Scientist: A tyrosine on a strand, just ahead of a short loop of small residues, marks this site on a putative amidotransferase from Helicobacter.

The target sequence is: MNYIGITQRLIQHTAYNEIRECLAQDWGRFFACELKDFLPLPLSYEIDFSHYSPLLSGVILSGGNDLGVFCDDRLSQIRDNYEYTIIKHCIKHNIPLLGVCRGAQILAHFFDSTLKACGGHTQAHLVYSATSTFYVNSFHHYCITHLGADLIELVAAKRCDYSDRSLDSHQYSIEGFRHKSKAFFGIMWHIEREKGLENTEILDSYLEYVKKFKENKQ

The starting minibinder, 70 residues long, is: SEALRRLIREQAEFFDRQEARWRAEVRASGEGGEAALLPDSPAYQAFLARVRALRRRRRRRWLREQARLQ

Backbone model:
């Protein structure tokens, strides 16, 4: 089975009392170019994830809406709740999981990480790993400042525009991470957009687990 | 994990020192002016590639030393 489940953005249609699920076309191009062996399977928030799970070799938690934990937005809370059930299910069944931007935030939050409002992360900036220094796109207003005990930092950026200068020059934002034992990865930049693939180490690691998980199901 | 986090912080500081040195060199030479210092410029991209190469050599040396001590 050659599907990767992917969560969608929720949008309220103003002219109708209608909620729509949507996925940026950048994801279609990303799969066509970078994940040729897989098709994206858009996950509906109205369908129990357990019905999708047997079809999937992995899951991507996409970007979009802000986290519901930081706002009173009903649509963001619907996403939070569903994505928590995905994470719990992936823990139980060892399904590979990749969080992208918002998806990385909800994954980190699930694992008891600290997130704080930040500036300077809505423009391209440098990030640092043990092996590389590279530019990433950036479109987020909340930064991961401390990882929960079960997560391992892989990529960091310097934080800018913090109001409390007493925290000094050693302030960092975690921009990439993994779980210590599960095939769970988080990336705070958008891999599906322009300049999202300058460094692919985390993505490559995720895909290696996806391929192994697919082979074990056969 | 605390060791890996510390290594990442050291790499960020290493980059900062290399960038400050490179910016001083560009300004002293006068080549390309302030436009050469912009992240999109070919000069900055070439600088970034050079720092990446230095870092890969330093990392490989560090990993060999860690392997020897085990």
């Amino acid at each position: 089975m050659n599907y990767i489940g992917i969560t969608q953005r929720l949008i309220q249609h103003t002219a109708y009392n209608e909620i729509r699920e949507c996925l940026a076309q950048d994801w279609g191009r990303f799969f066509a170019c970078e994940l040729k062996d897989f098709l994206p399977l858009p996950l509906s928030y109205e369908i129990d994830f357990s019905h999708y799970s047997p079809l999937l070799s992995g899951v991507i938690l996409s970007g979009g809406n802000d986290l519901g934990v930081f706002c009173d937005d009903r649509l963001s809370q619907i996403r939070d709740n569903y994505e928590y059930t995905i994470i719990k299910h992936c823990i139980k069944h060892n399904i590979p999981l990749l969080g992208v931007c918002r998806g990385a935030q909800i994954l980190a939050h699930f694992f008891d990480s600290t997130l704080k409002a930040c500036g300077g992360h809505t423009q391209a900036h440098l990030v640092y790993s043990a092996t590389s220094t590279f530019y990433v796109n950036s479109f987020h207003h909340y930064c991961i400042t401390h990882l929960g005990a079960d997560l391992i930092e892989l990529v960091a950026a310097k934080r800018c525009d913090y109001s409390d200068r007493s925290l000094d020059s050693h302030q960092y934002s975690i921009e990439g991470f993994r779980h210590k034992s599960k095939a769970f990865f988080g990336i705070m930049w958008h891999i599906e957009r322009e300049k999202g693939l300058e460094n692919t180490e985390i993505l490559d690691s995720y895909l290696e687990y996806v391929k192994k998980f697919k082979e074990n199901k056969q | 994990s605390e060791a890996l986090r510390r290594l990442i912080r050291e790499q960020a500081e290493f980059f900062d020192r290399q960038e400050a040195r490179w910016r001083a060199e560009v300004r002293a030479s006068g080549e390309g002016g302030e436009a050469a210092l912009l992240p999109d410029s070919p000069a900055y991209q070439a600088f970034l590639a050079r720092v990446r190469a230095l870092r890969r050599r330093r990392r490989r040396r560090w990993l060999r030393e860690q392997a020897r001590l085990q």

How do the two meet?

Colleague: The binder's first helix lies across that tyrosine, target Y128, and its second follows the target from the loop at S129 to S132 out to Y135. The structures and all effects on binding are a prediction model's presumably reasonable guesses, not measurements. Each variant is compared with the reference, the best design so far.

Scientist: In the first helix, D16 forms a salt bridge with target K158. What does D16Y do?

Colleague: Predicted binding is about the same, so the start remains the reference. The tyrosine rests against K158, and that packing may make up for the lost charge pair.

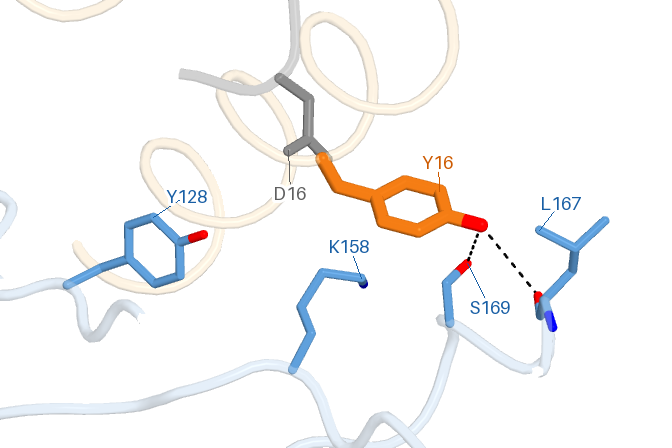
D16Y, with the old side chain in gray, the new one in orange, and target Y128, K158, L167 and S169 in blue. Only one of the repeated predictions is pictured each time, with dashes for its possible hydrogen bonds; the discussion ignores those that don't recur across predictions.

Scientist: On the same helix, R9 pairs with target E153 and lies against Y172. What about R9K?

Colleague: That variant is expected to be a weaker binder, and R9 stays. The binder cannot be placed reliably, so there are no new contacts to read. Since lysine keeps the charge, arginine's reach or flat guanidinium group may matter.

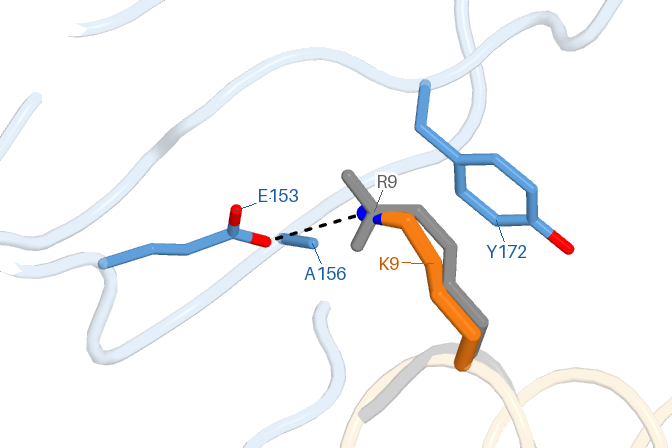
R9K beside target E153, A156 and Y172.

Scientist: L4I and R52N come together. L4, in the first helix, grazes target A130 and I152 to L154. R52, in the second, hydrogen-bonds to the target's T133 backbone, touches F134 and forms a salt bridge with E198. What happens?

Colleague: The modelled interface improves greatly, and this variant becomes the reference. N52 keeps the backbone bond and sits against target S132, while I4 remains marginal. Binder I8 gains contact with target A130, and binder Q11 with target Y128 and S132. A shorter polar residue at 52 may let the binder settle closer, but this variant cannot separate the two edits.

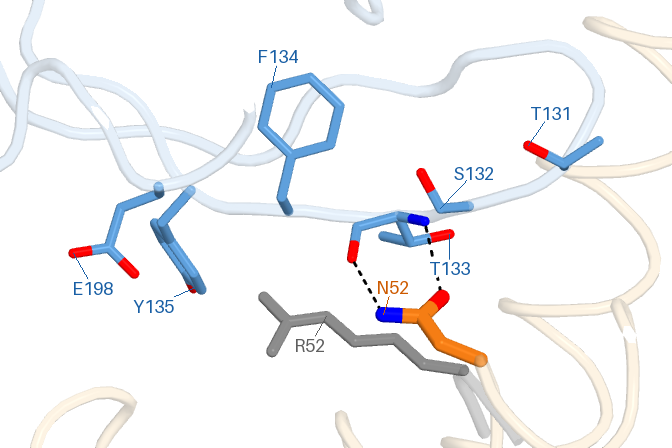
R52N with target T131 to Y135 and E198.

Scientist: R56, in the second helix, only brushes target T131. How does R56H fare?

Colleague: The modelled interface is no better or worse, and the edit is dropped. Histidine lies against T131, binder R59 meets target A130, and binder R60 pairs with target E201. Added contacts need not mean a predicted gain.

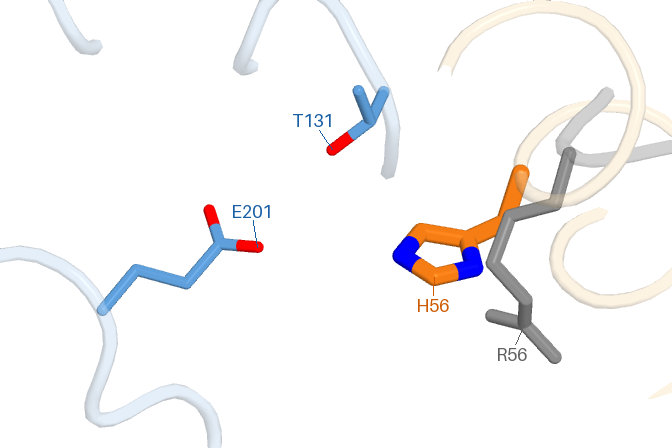
R56H near target T131 and E201.

Scientist: A turn further on, R59 skims target A130 and T131. And with R59Y?

Colleague: This is expected to be a stronger binder, and it becomes the reference. The ring rests on both loop residues, probably covering them better than a flexible arginine does. New hydrogen bonds join binder Q11 to the target's A130 backbone, D16 to target Y128, and R55 to the target's S129 backbone, although binder I8 and Q11 give up some packing.

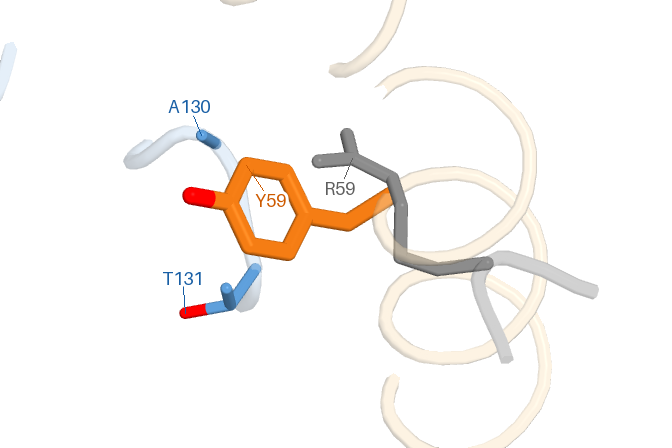
R59Y with target A130 and T131.

Scientist: Back in the first helix, E13 makes glancing contact with target H170 and Y172. What comes of E13V?

Colleague: Expected binding hardly moves, so the reference keeps E13. Valine finds no lasting contact with the target, which suggests that this position contributes little.

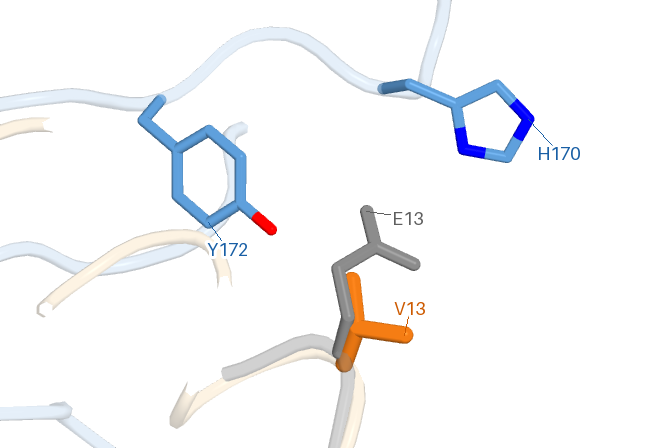
E13V near target H170 and Y172.

Scientist: What about R9I, at the arginine that engages target E153 and Y172?

Colleague: The modelled interface deteriorates, and R9 is retained. Isoleucine still touches Y172 but cannot form the salt bridge. Binder R5 takes over the pairing with E153, while binder I8 loses target A130. Taken with the lysine result, this suggests that the position favors arginine's combination of charge, length and flat packing surface.

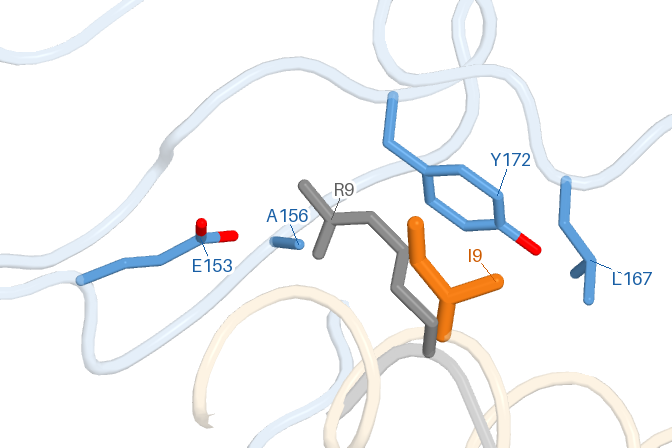
R9I among target E153, A156, L167 and Y172.

Scientist: Its neighbor I8 nestles among target Y128, A130, E153 and L154. What does I8H give?

Colleague: It is expected to be a much weaker binder, so I8 stays. No dependable bound arrangement emerges. My inference is that a flat, polar imidazole is a poor fit for a hollow that accommodates a branched hydrophobic side chain.

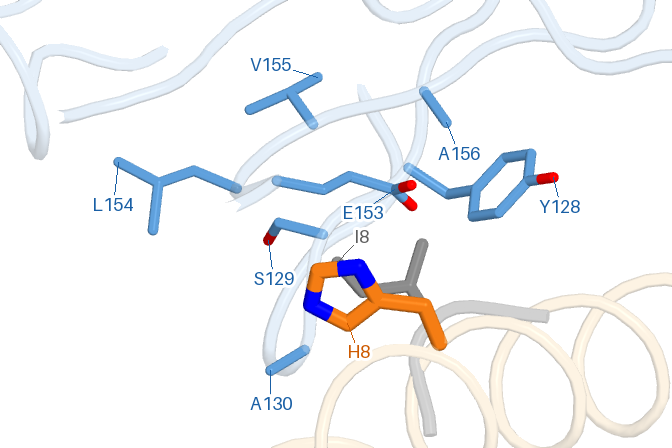
I8H with target Y128 to A130 and E153 to A156.

Scientist: Take I4L with Y44F. I4 lightly touches target A130, I152 and E153, and Y44, in the second helix, leans on target Y135.

Colleague: Together they leave the modelled interface about as good as before, and neither is adopted. L4 stays peripheral and F44 still meets Y135, so the hydroxyl looks dispensable. Binder D16 loses its hydrogen bond to target Y128 without evident cost.

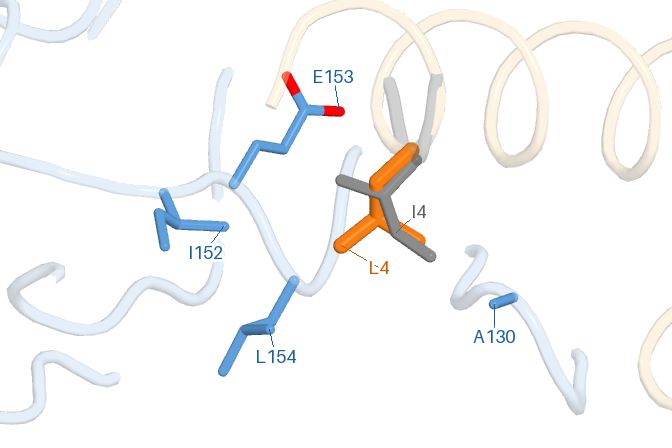
I4L beside target A130, I152, E153 and L154.

Scientist: F15, in the first helix, covers target L126, Y128 and T133. How about F15L?

Colleague: The modelled interface deteriorates sharply, and the reference keeps F15. Leucine reaches Y128 and T133 but not L126. Binder D16 and R55 also lose hydrogen bonds, and binder Y44 loses target Y135. The broad ring probably spans this patch in a way that helps seat both helices.

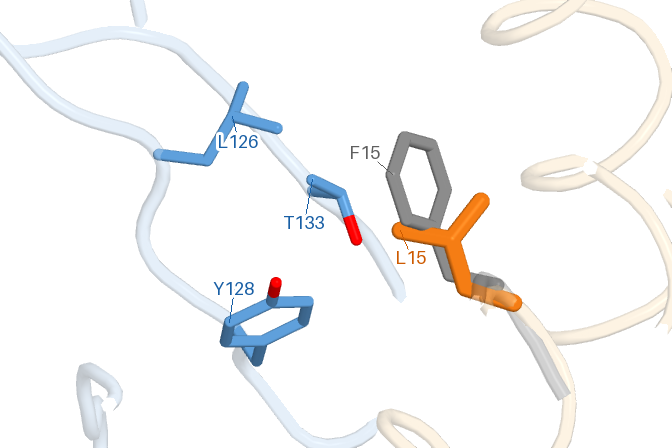
F15L with target L126, Y128 and T133.

Scientist: Now I4L is paired with L54M. I4 sits at the fringe by target A130, I152 and E153, and L54, in the second helix, has no consistent target partner. Does anything change?

Colleague: Predicted binding is much the same, and the reference stands. L4 only grazes the target, M54 stays out of steady contact, and the bond from binder D16 to target Y128 is again absent. Leucine has now returned to position 4 twice without clear cost, which points to R52N as the likelier source of the earlier gain.

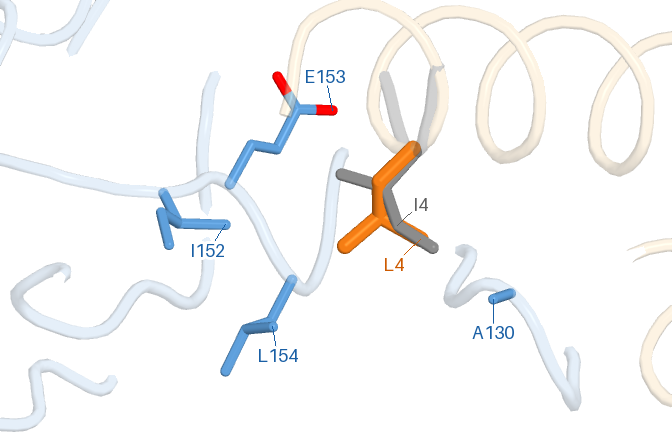
I4L with target A130 and I152 to L154.

Scientist: In the first helix, A12 sits against target Y128 and Y172, and F15 against L126, Y128 and T133. What if A12F accompanies F15L?

Colleague: A far weaker binder is expected, and both edits are discarded. There is no trustworthy placement to inspect. Phenylalanine at 12 might crowd the two tyrosines, but F15L is very damaging alone, so A12F's share is unknown.

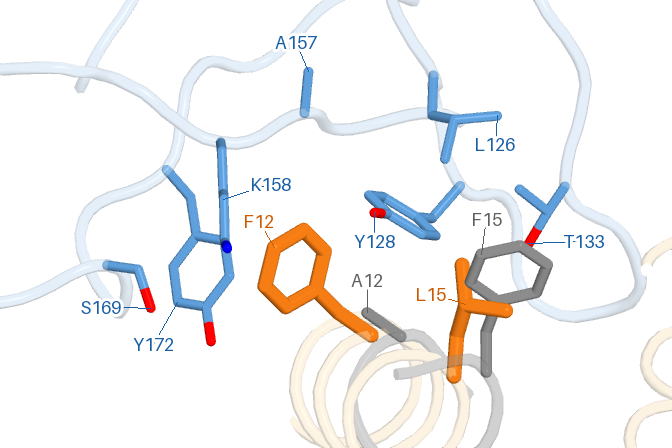
A12F and F15L with target L126, Y128, T133, K158 and Y172.

Scientist: Consider S1V with D16Q. S1, at the binder's tip, has no stable target contact, while D16 bonds to target Y128 and pairs with K158.

Colleague: Here the modelled interface deteriorates, so neither carries forward. V1 brushes target I152, and Q16 keeps the hydrogen bond but loses K158. Tyrosine at 16 is tolerated and does touch K158, so some engagement of that lysine may matter, though S1V could also be responsible.

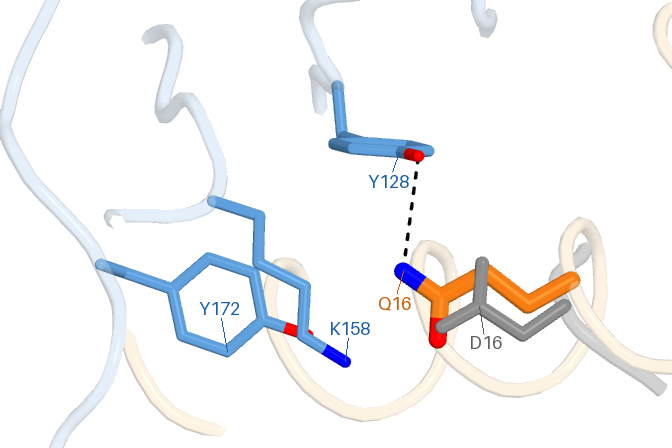
D16Q beside target Y128, K158 and Y172.

Scientist: N52 lies against target S132 and T133 and hydrogen-bonds to the T133 backbone. What is the effect of N52L?

Colleague: The variant is expected to be a much weaker binder, and N52 stays. Leucine touches the same residues, but its side chain cannot make the bond. Binder I8 trades target A130 for S129, and binder L48 loses T133. Covering a polar backbone group without offering it a partner is the likely penalty.

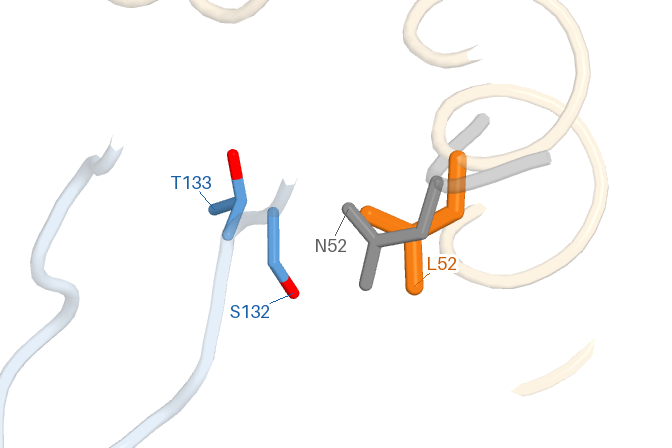
N52L with target S132 and T133.

Scientist: Nearby in the second helix, R55 rests on target S132 and hydrogen-bonds to T133 and the backbones of S129 and S132. How does R55Q compare?

Colleague: The modelled interface improves, making this the reference. Glutamine keeps the S132 contact and bonds to both the backbone and side chain of T133. Binder I8 regains target S129, while binder L48 loses T133. A shorter, neutral residue may simply fit more easily against this loop.

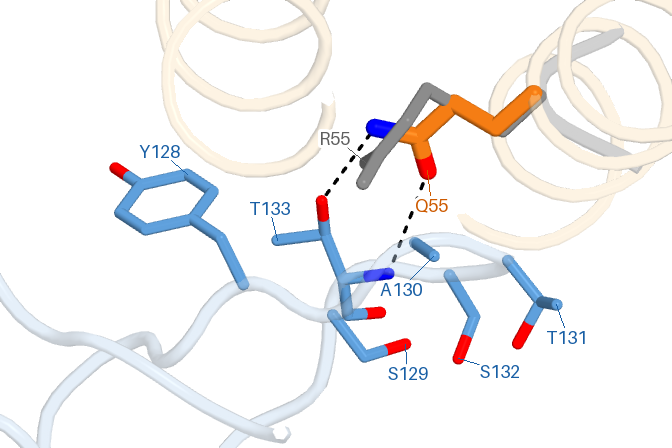
R55Q alongside target Y128 to T133.

Scientist: P39, in the loop between the binder's helices, touches target Y135. What about P39S?

Colleague: It is expected to bind about equally well, and P39 remains. Serine still meets Y135. Binder D40 loses its salt bridge to target K195, so that pair appears to add little.

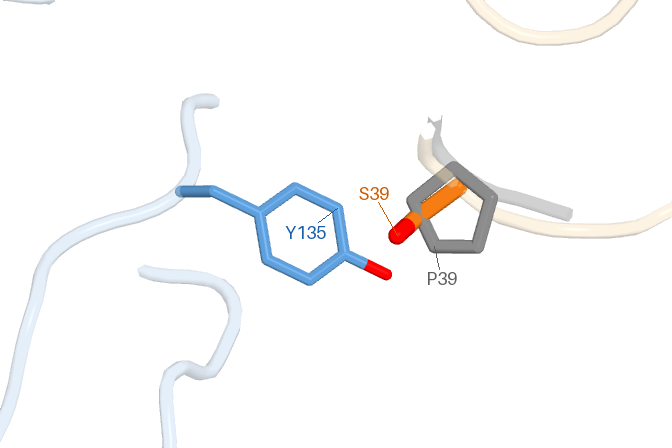
P39S next to target Y135.

Scientist: And D40L with Q55T? D40 makes that loop salt bridge, and Q55 touches target S132 and bonds to T133.

Colleague: The modelled interface holds roughly level, and the reference is unchanged. L40 merely skims K195, and T55 rests against target T131 without the T133 bonds. Unless the edits offset each other, the benefit of R55Q may owe more to removing the long, charged arginine than to glutamine's particular bonds.

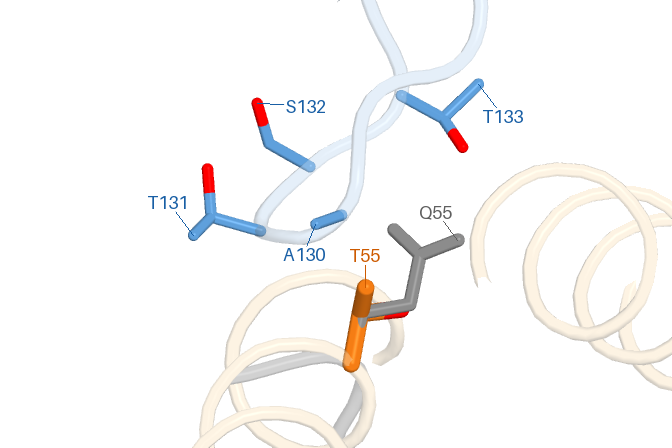
Q55T with target A130 to T133.

Scientist: Which design ranks highest overall?

Colleague: The one carrying L4I, R52N, R55Q and R59Y. Its interface is confidently modelled, and it is expected to be a far stronger binder than the start.

Its sequence is: SEAIRRLIREQAEFFDRQEARWRAEVRASGEGGEAALLPDSPAYQAFLARVNALQRRRYRRWLREQARLQ

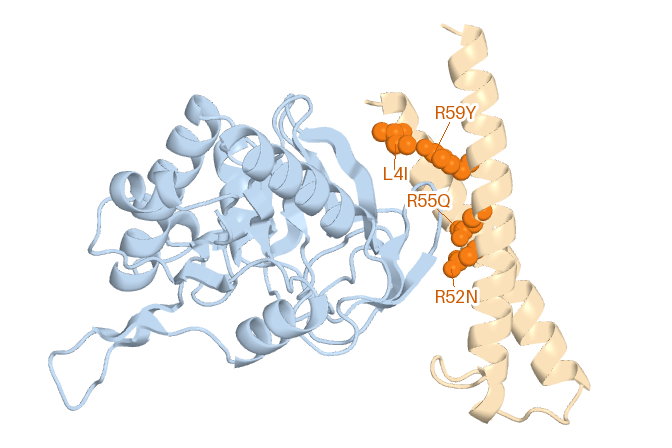
The whole final complex, with the target in pale blue, the binder in pale orange and the side chains that differ from the start as orange spheres.

Scientist: So what does this target want from a binder?

Colleague: On the first helix, the predictions favor hydrophobic cover around target Y128, with branched I8, aromatic F15 and probably a small residue at 12. At the edges of that patch, they favor arginine at 9 for target E153 and Y172, and perhaps a residue at 16 that engages target K158.

On the second helix, they favor a compact hydrogen-bonding side chain at 52 for the target's T133 backbone, a neutral polar residue shorter than arginine at 55, and tyrosine at 59 over target A130 and T131. Binder positions 4, 13, 39, 40, 44, 54 and 56 tolerate the substitutions tried. The changes they argue against are a polar ring at 8, a smaller aliphatic side chain at 15, loss of the arginine at 9 even to lysine, and a purely hydrophobic residue at 52.